# Side-chain swaps in a nanobody directed at a NifU N-terminal domain protein

The target was the NIF system FeS cluster assembly NifU N-terminal domain-containing protein from Gammaproteobacteria.

Target sequence: MSSRNAVIDRFLTPAHAAADSDIDQWHNESVQQTPGADAWCRLLVQPVCAHSYRARFWAYGPPAVIAAADWLCEQVERDGIEVTARIKPGDVAAALDLAASERHIGILVIDALATAASNLGR

Starting nanobody, numbered sequentially along the chain: QVQLVESGGGLVQAGGSLRLSCAASRSDVRIGYAGWYRQAPGKQRELVADIFGKGSINYADSVKGRFTIARDNAKNTAYLQMNSLKPEDTAVYYCNAMFPEDPQGHLWGQGTQVTVSS

Predicted complex (target, then binder):
Amino acid sequence: MSSRNAVIDRFLTPAHAAADSDIDQWHNESVQQTPGADAWCRLLVQPVCAHSYRARFWAYGPPAVIAAADWLCEQVERDGIEVTARIKPGDVAAALDLAASERHIGILVIDALATAASNLGR
Amino acid sequence: QVQLVESGGGLVQAGGSLRLSCAASRSDVRIGYAGWYRQAPGKQRELVADIFGKGSINYADSVKGRFTIARDNAKNTAYLQMNSLKPEDTAVYYCNAMFPEDPQGHLWGQGTQVTVSS
């Protein structure tokens, strides 16, 4: 039996959920499906100024997907886009105490971040 | 836009049963995720049961074997069948749903009171 506090706390009050106004600016997207599910995650990562990024998400799935996307946005805003080279799906699972059956959620959100990072560059 | 309407709560004796319903207000969306949460006075809202995708289901340990979540795609409604109710199940129950066709994210119902008398 694992604790759900980290997942539920973020799910109930996510800090980086995208607003409707963010949608018009949204050009970065990754959609991933897990076996037997149709979850997806969209990440928006925008430079704000030198060394600073704004990160928002829009996600569809169970609470762990929402929590994972929110946690990852927090890492990008804290440490910059360089997190794409350092943070792996297992780090997502560890930060949120995800169950073994939820390990694919880390892959989903990391792949969304990698896509968003590849679309930055100009 | 989409509203969630909860029903089925009320007062019941310990050992009794209730069935909660959560209906979407529009027929042009489908419930992809549905979750039932509950909040007792002075406590944080906690997950009771949820269903996602093709029927992946989770239950809180405290309700396993007593509660059953179901989703009826034809009626755009999620249900929580609550059997063998205990006084500890007393709370306001909220449904939460996500619709893959609607970009608004998760939505919450208004809450329905469940009171289990000893």

All structures were computer models, and all effects on binding were predicted from them rather than measured.

## Trial 1. Q104M

Gln104, in the binder's CDR3, only grazed target Trp58 and was swapped for methionine, which is similar in length but nonpolar. The variant scored about level with the starting design and was not kept. Met104 found no lasting contact, although neighbouring binder Pro103 gained one with target Trp40. In this pose, position 104 seemed too loosely engaged for the swap to matter.

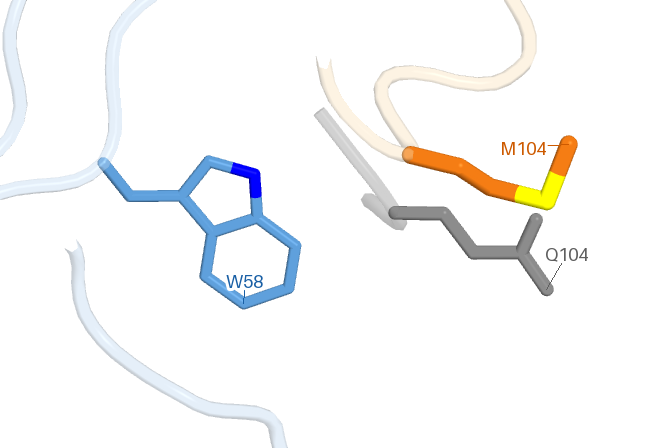
Q104M beside target Trp58, with the old side chain in gray, the new one in orange and the target in blue. Only one of the repeated predictions is pictured each time, with dashes for its possible hydrogen bonds; only those that persist from model to model count as bonds in the text.

## Trial 2. G32I

Gly32 in CDR1, which lay at the edge of contact with target Tyr60, became a branched isoleucine. This design was predicted to bind worse than the start. Ile32 rested against target Asp38 and binder Tyr37 reached target Ile8, but binder Phe52 lost its packing on target Ala39 and Tyr60. The added bulk probably disturbed the seating of Phe52, while offering a charged aspartate only a hydrocarbon partner.

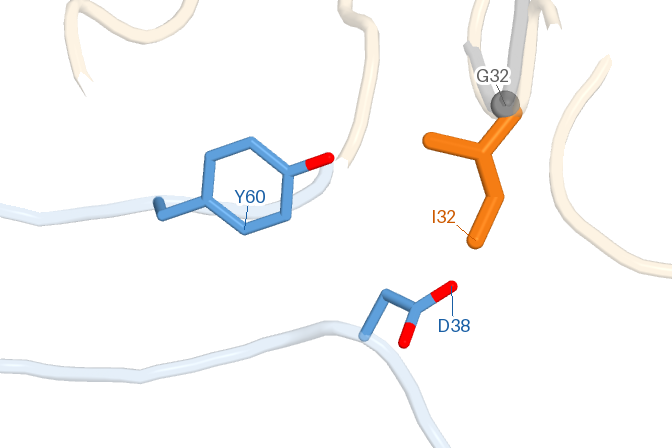
G32I with target Asp38 and Tyr60, the old binder superposed on the new pose.

## Trial 3. Q104D

A short, negatively charged aspartate replaced binder Gln104, which had made only glancing contact with target Trp58. By the score, the result was much the same as the starting design, which remained the best so far. Asp104 had no stable partner, and binder Pro103 again picked up target Trp40. A side chain left largely in solvent would be expected to tolerate such a change.

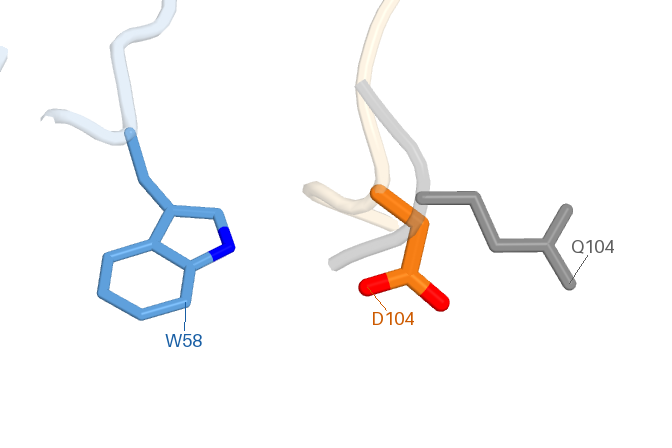
Q104D next to target Trp58.

## Trial 4. Y33W

Tyr33 in CDR1 lay against target Pro62 and Pro63 and was enlarged to tryptophan. The variant scored far below the start. Trp33 kept both prolines and added target Phe11, while binder Trp108 lost Phe11 and binder Pro103 gained target Trp40. The larger ring may have crowded the packing around Phe11, but these modest contact changes did not explain so large a drop.

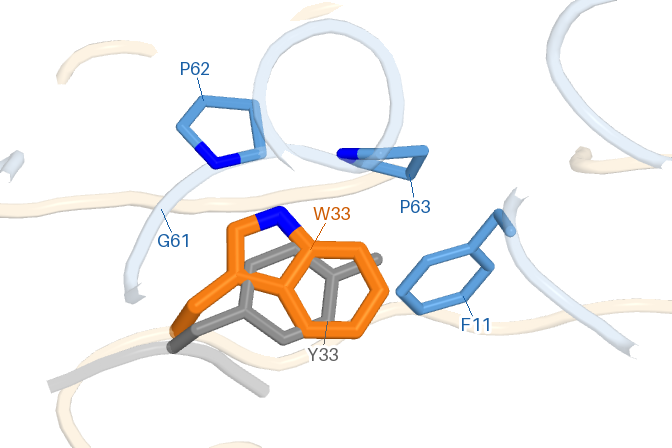
Y33W among target Phe11, Gly61, Pro62 and Pro63.

## Trial 5. G53K

Lysine was introduced at Gly53 in CDR2, a residue that just brushed target Asp38. Predicted binding was far worse than for the starting design. The variant could not be placed reliably on the target, so there was no evidence of a salt bridge to the aspartate. The loop may have needed glycine's small size or backbone freedom more than a complementary charge.

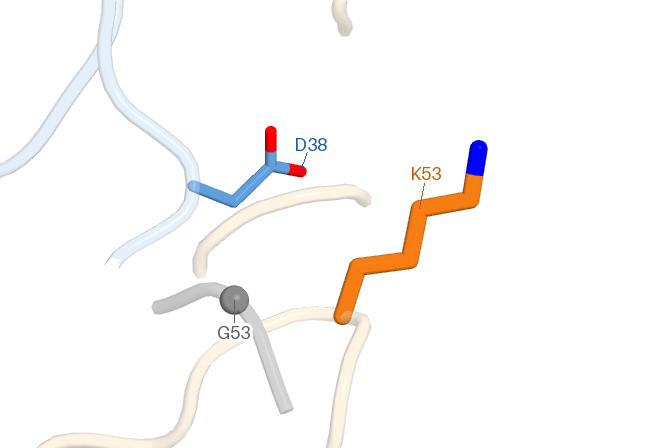
G53K near target Asp38.

## Trial 6. Y33K

Binder Tyr33, whose ring covered target Pro62 and Pro63, was exchanged for a flexible, positively charged lysine. This variant was far inferior to the start by the score, and its binding mode was uncertain. Aromatic faces pack well against proline rings, and lysine probably could not reproduce that fit. Together with trial 4, this suggested that the site favored a ring of about tyrosine's size.

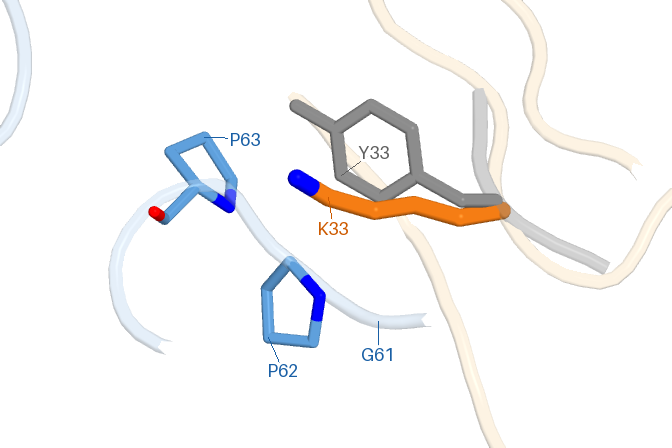
Y33K with target Gly61, Pro62 and Pro63, the variant overlaid on the earlier design's pose.

## Trial 7. F52M

Phe52 in CDR2 spanned target Asp38, Ala39, Tyr60, Gly61 and Pro62, and was swapped for methionine. The design scored far below the start and yielded no trustworthy model of the complex. Hydrophobicity alone was apparently insufficient here. A flat, rigid ring can lie across a glycine and proline surface in a way that a thin, flexible chain cannot easily match.

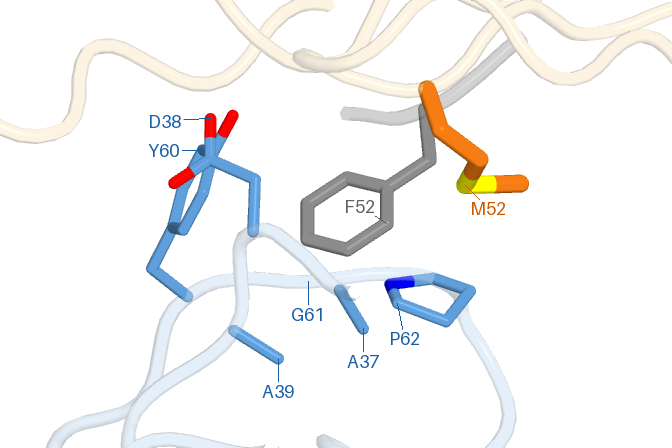
F52M with target Ala37, Asp38, Ala39, Tyr60, Gly61 and Pro62.

## Trial 8. N58W

Asn58 in the binder's CDR2 had no consistent contact with the target and was replaced by tryptophan. The variant was predicted to bind better than the start and became the best design so far.

Binder Trp58 packed against target Arg4, the pose shifted, and binder Asp50 formed a salt bridge with the same arginine. Binder Tyr33 traded target Pro62 for Phe11, binder Tyr37 traded target Phe11 for Leu12, and binder Phe52 left target Ala39. An indole offers a broad, electron-rich face suited to arginine, which plausibly contributed to the gain along with the wider rearrangement.

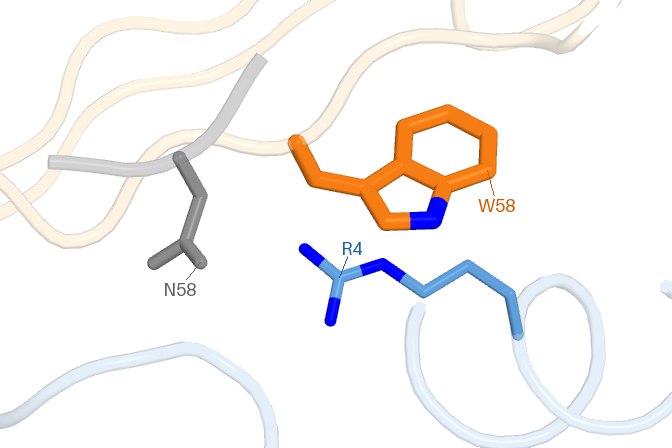
N58W beside target Arg4.

## Trial 9. D50N+F52G

Two CDR2 swaps were made in the N58W design. Asp50, paired with target Arg4, became neutral asparagine, and Phe52, which contacted target Asp38, Tyr60, Gly61 and Pro62, became glycine. The pair scored far below the best design so far, and no dependable pose emerged. Removal of the ring was a likely cause given trial 7, but its effect could not be separated from that of the lost charge.

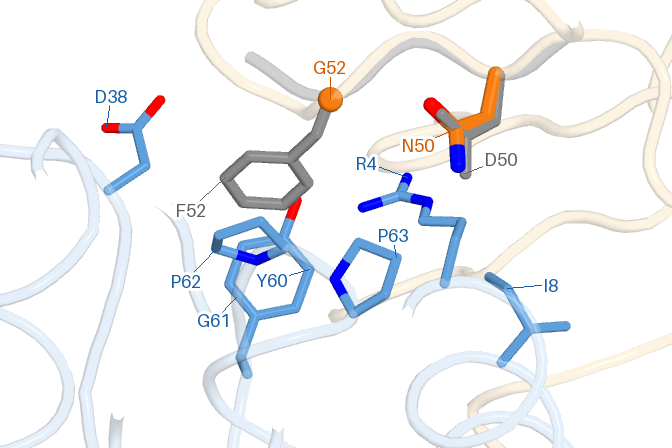
D50N+F52G with target Arg4, Ile8, Asp38, Tyr60, Gly61, Pro62 and Pro63, the variant overlaid on the earlier design's pose.

## Trial 10. Q104H

In the N58W design, binder Gln104 leaned on target Trp58, and here it was changed to histidine. The swap was inferior by the score and was dropped. His104 retained that contact and hydrogen-bonded to target Asp20, while binder Tyr33 and Phe52 regained target Pro62 and Ala39, respectively. However, binder Met98 lost target Phe11 and binder Pro103 lost target Tyr60. The new contacts perhaps failed to repay this loss of nonpolar CDR3 packing.

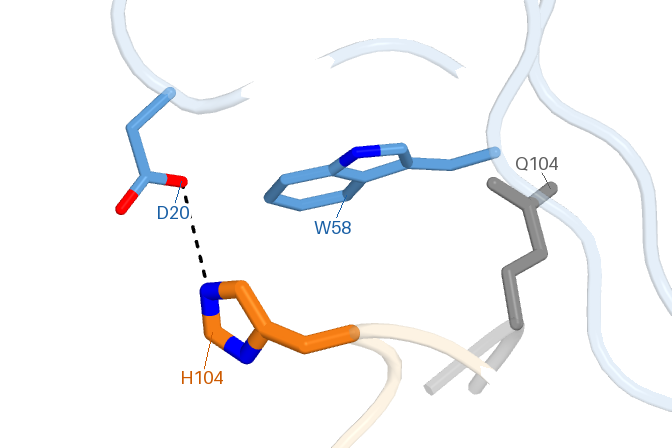
Q104H with target Asp20 and Trp58, the old binder superposed on the new pose.

## Trial 11. P100F

Pro100 in CDR3 sat against target Tyr60 and was swapped for phenylalanine. The variant was predicted to bind worse than the N58W design. Phe100 still touched Tyr60 but gained no further partner, and the salt bridge between binder Asp50 and target Arg4 disappeared. The large ring may have nudged the binder out of its preferred position.

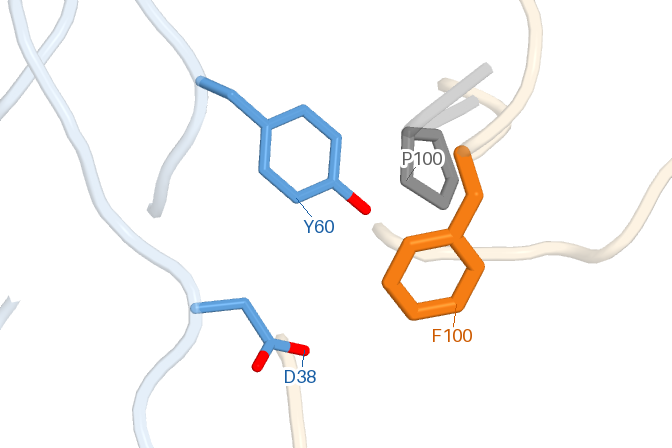
P100F with target Asp38 and Tyr60.

## Trial 12. G55S+P100V

Gly55 in CDR2, which had no regular target partner, became serine, while binder Pro100, on target Tyr60, became valine. The combination scored above the N58W design, and both swaps were carried forward.

Ser55 remained without a stable contact, and Val100 kept Tyr60. Further along CDR3, Pro103 gained target Ala59 and Gln104 hydrogen-bonded to the backbone of target Phe57, whereas binder Phe52 lost target Asp38. A compact valine, free of proline's ring constraint, may have let CDR3 settle closer to the target. Neither swap was tested alone, so neither could be given the credit.

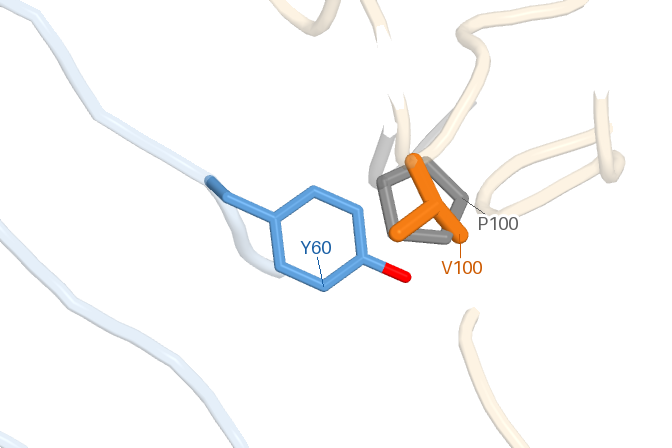
P100V against target Tyr60.

## Trial 13. F52L+P103R

Leucine replaced binder Phe52, then in contact with target Ala37, Tyr60, Gly61 and Pro62. Arginine replaced binder Pro103, which nestled among target Trp40, Trp58, Ala59 and Tyr60. Relative to the best design so far, predicted binding was far worse, and the complex could not be modelled with confidence. Leucine lacks a flat face, and a long, charged arginine may not have fitted the aromatic niche occupied by proline. Either swap or both could have been responsible.

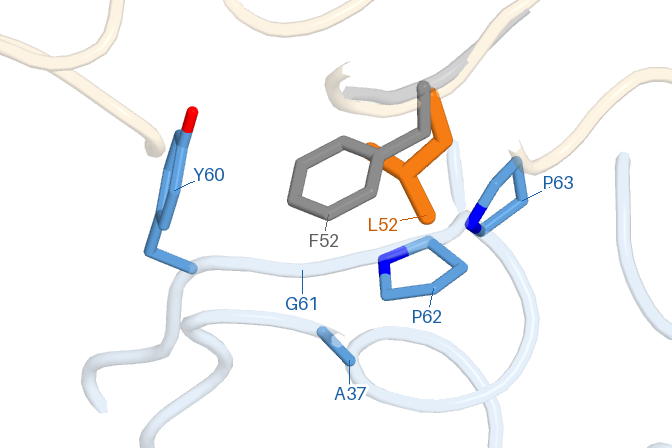
F52L with target Ala37, Tyr60, Gly61, Pro62 and Pro63, the variant overlaid on the earlier design's pose.

## Trial 14. M98D

Met98 in CDR3 lay among target Phe11, Tyr60 and Ile66 and was changed to aspartate. By the score, this was far inferior to the best design so far. No reliable pose was obtained. Aspartate was probably too short to fill this hydrophobic patch, and burying its charge there would mean shedding water without a compensating partner.

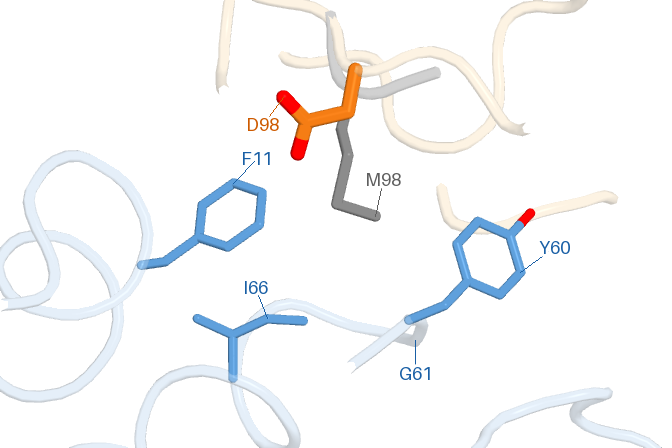
M98D with target Phe11, Tyr60, Gly61 and Ile66, the variant overlaid on the earlier design's pose.

## Trial 15. Y33W+F52L

Binder Tyr33, now against target Phe11 and Pro63, was enlarged to tryptophan, and binder Phe52, on target Ala37, Tyr60, Gly61 and Pro62, was reduced to leucine. The variant scored far below the best design so far, with its placement on the target unresolved. Extra bulk at one site apparently did not offset its loss at the other. This agreed with the earlier sensitivity of both positions, although the share of each swap was unknown.

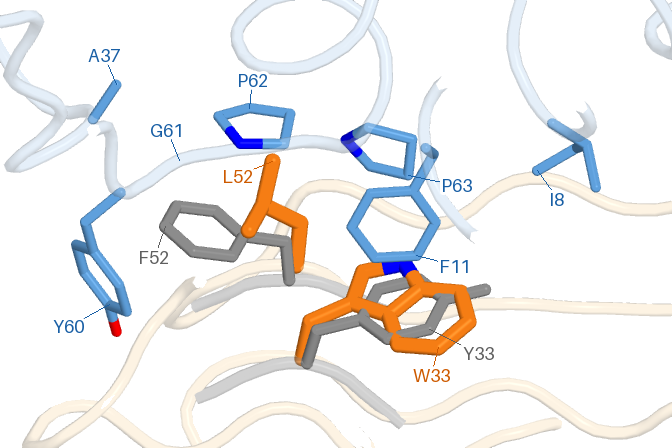
Y33W+F52L with target Ile8, Phe11, Ala37, Tyr60, Gly61, Pro62 and Pro63, the variant overlaid on the earlier design's pose.

## Trial 16. Q104M

In the design carrying G55S+N58W+P100V, binder Gln104 touched target Trp58 and hydrogen-bonded to the backbone of target Ala18 and Phe57. It was swapped for methionine, as in trial 1. The variant was superior by the score and became the best design so far.

Met104 packed among target Pro14, Ala17, Phe57, Trp58, Ala59 and Ile66, while binder Pro103 gave up Ala59. Filling this nonpolar pocket probably outweighed the lost hydrogen bonds. Because the same swap had made little difference in the starting design, the intervening swaps appeared to have brought the pocket within reach.

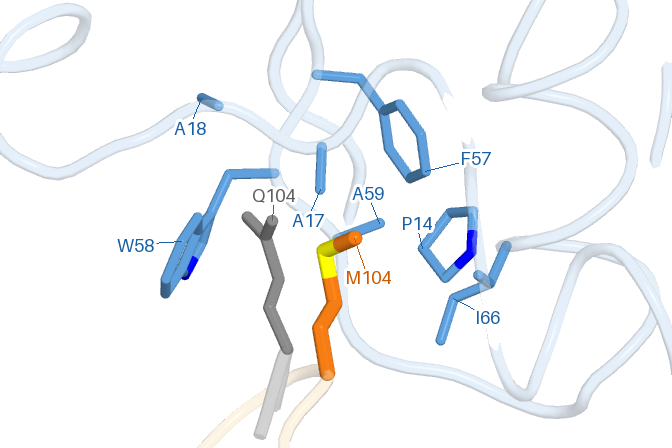
Q104M with target Pro14, Ala17, Ala18, Phe57, Trp58, Ala59 and Ile66.

## Trial 17. M104W

Binder Met104, surrounded by target Pro14, Ala17, Phe57, Trp58, Ala59 and Ile66, was replaced by tryptophan. The design was predicted to bind far worse than its methionine parent. Trp104 held on to target Ala17, Phe57 and Trp58 but lost the rest of the pocket, and binder Tyr37 lost target Ile8. A renewed salt bridge from binder Asp50 to target Arg4 did not compensate. The rigid indole was probably too wide for a space that methionine could thread into.

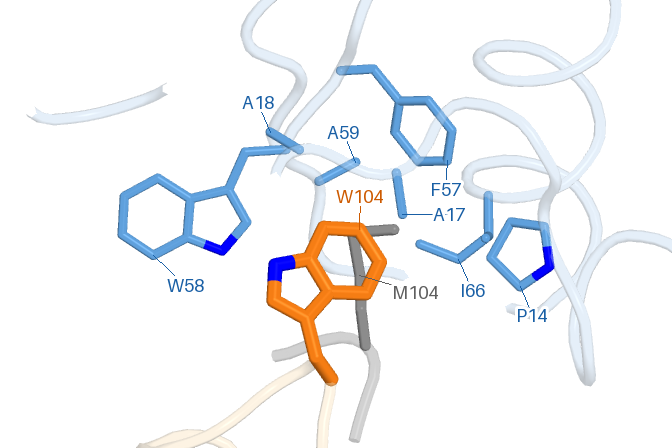
M104W with target Pro14, Ala17, Ala18, Phe57, Trp58, Ala59 and Ile66.

## The final design and what the predictions favored

The best design overall came from trial 16. It carried G55S+N58W+P100V+Q104M, scored far above the start and had a confidently modelled interface.

Final sequence: QVQLVESGGGLVQAGGSLRLSCAASRSDVRIGYAGWYRQAPGKQRELVADIFGKSSIWYADSVKGRFTIARDNAKNTAYLQMNSLKPEDTAVYYCNAMFVEDPMGHLWGQGTQVTVSS

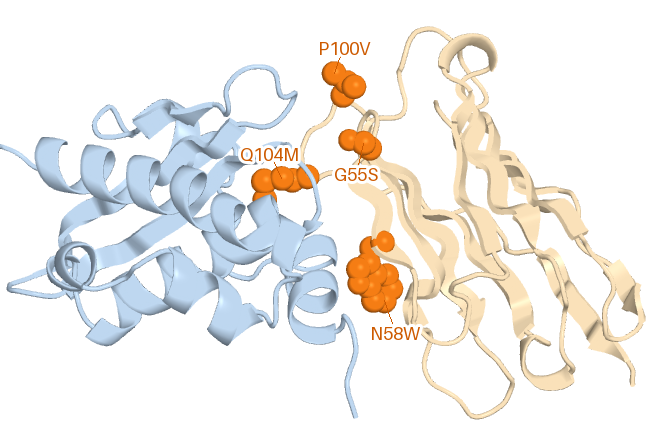
The whole final complex, with the target in pale blue, the binder in pale orange and the side chains that differ from the start as orange spheres.

The predictions favored a largely nonpolar interface with closely fitted aromatic rings. Binder Tyr33 covered target Phe11 and Pro63, binder Phe52 lay across target Asp38, Tyr60, Gly61 and Pro62, and binder Trp58 met target Arg4. Framework residues Tyr37, Leu47 and Trp108 together added packing on target Arg4, Ile8 and Leu12. Binder His106 touched target Phe11 and Leu12 and hydrogen-bonded to the Phe11 backbone, although neither it nor the framework was varied.

In CDR3, the favored side chains were hydrophobic and of moderate size: Met98 against target Phe11, Tyr60 and Ile66, Val100 (introduced together with Ser55) on target Tyr60, and Pro103 among target Trp40, Trp58 and Tyr60. A flexible methionine at binder position 104 suited the pocket lined by target Pro14, Phe57 and Ile66, but only once the other retained swaps were present.

The predictions disfavored large side chains in place of binder Gly32 or Gly53, the tested replacements of Tyr33 and Phe52, a negative charge at position 98, and aromatic rings at positions 100 and 104. An added hydrogen bond or salt bridge did not improve predicted binding when close nonpolar packing by CDR3 was lost alongside it.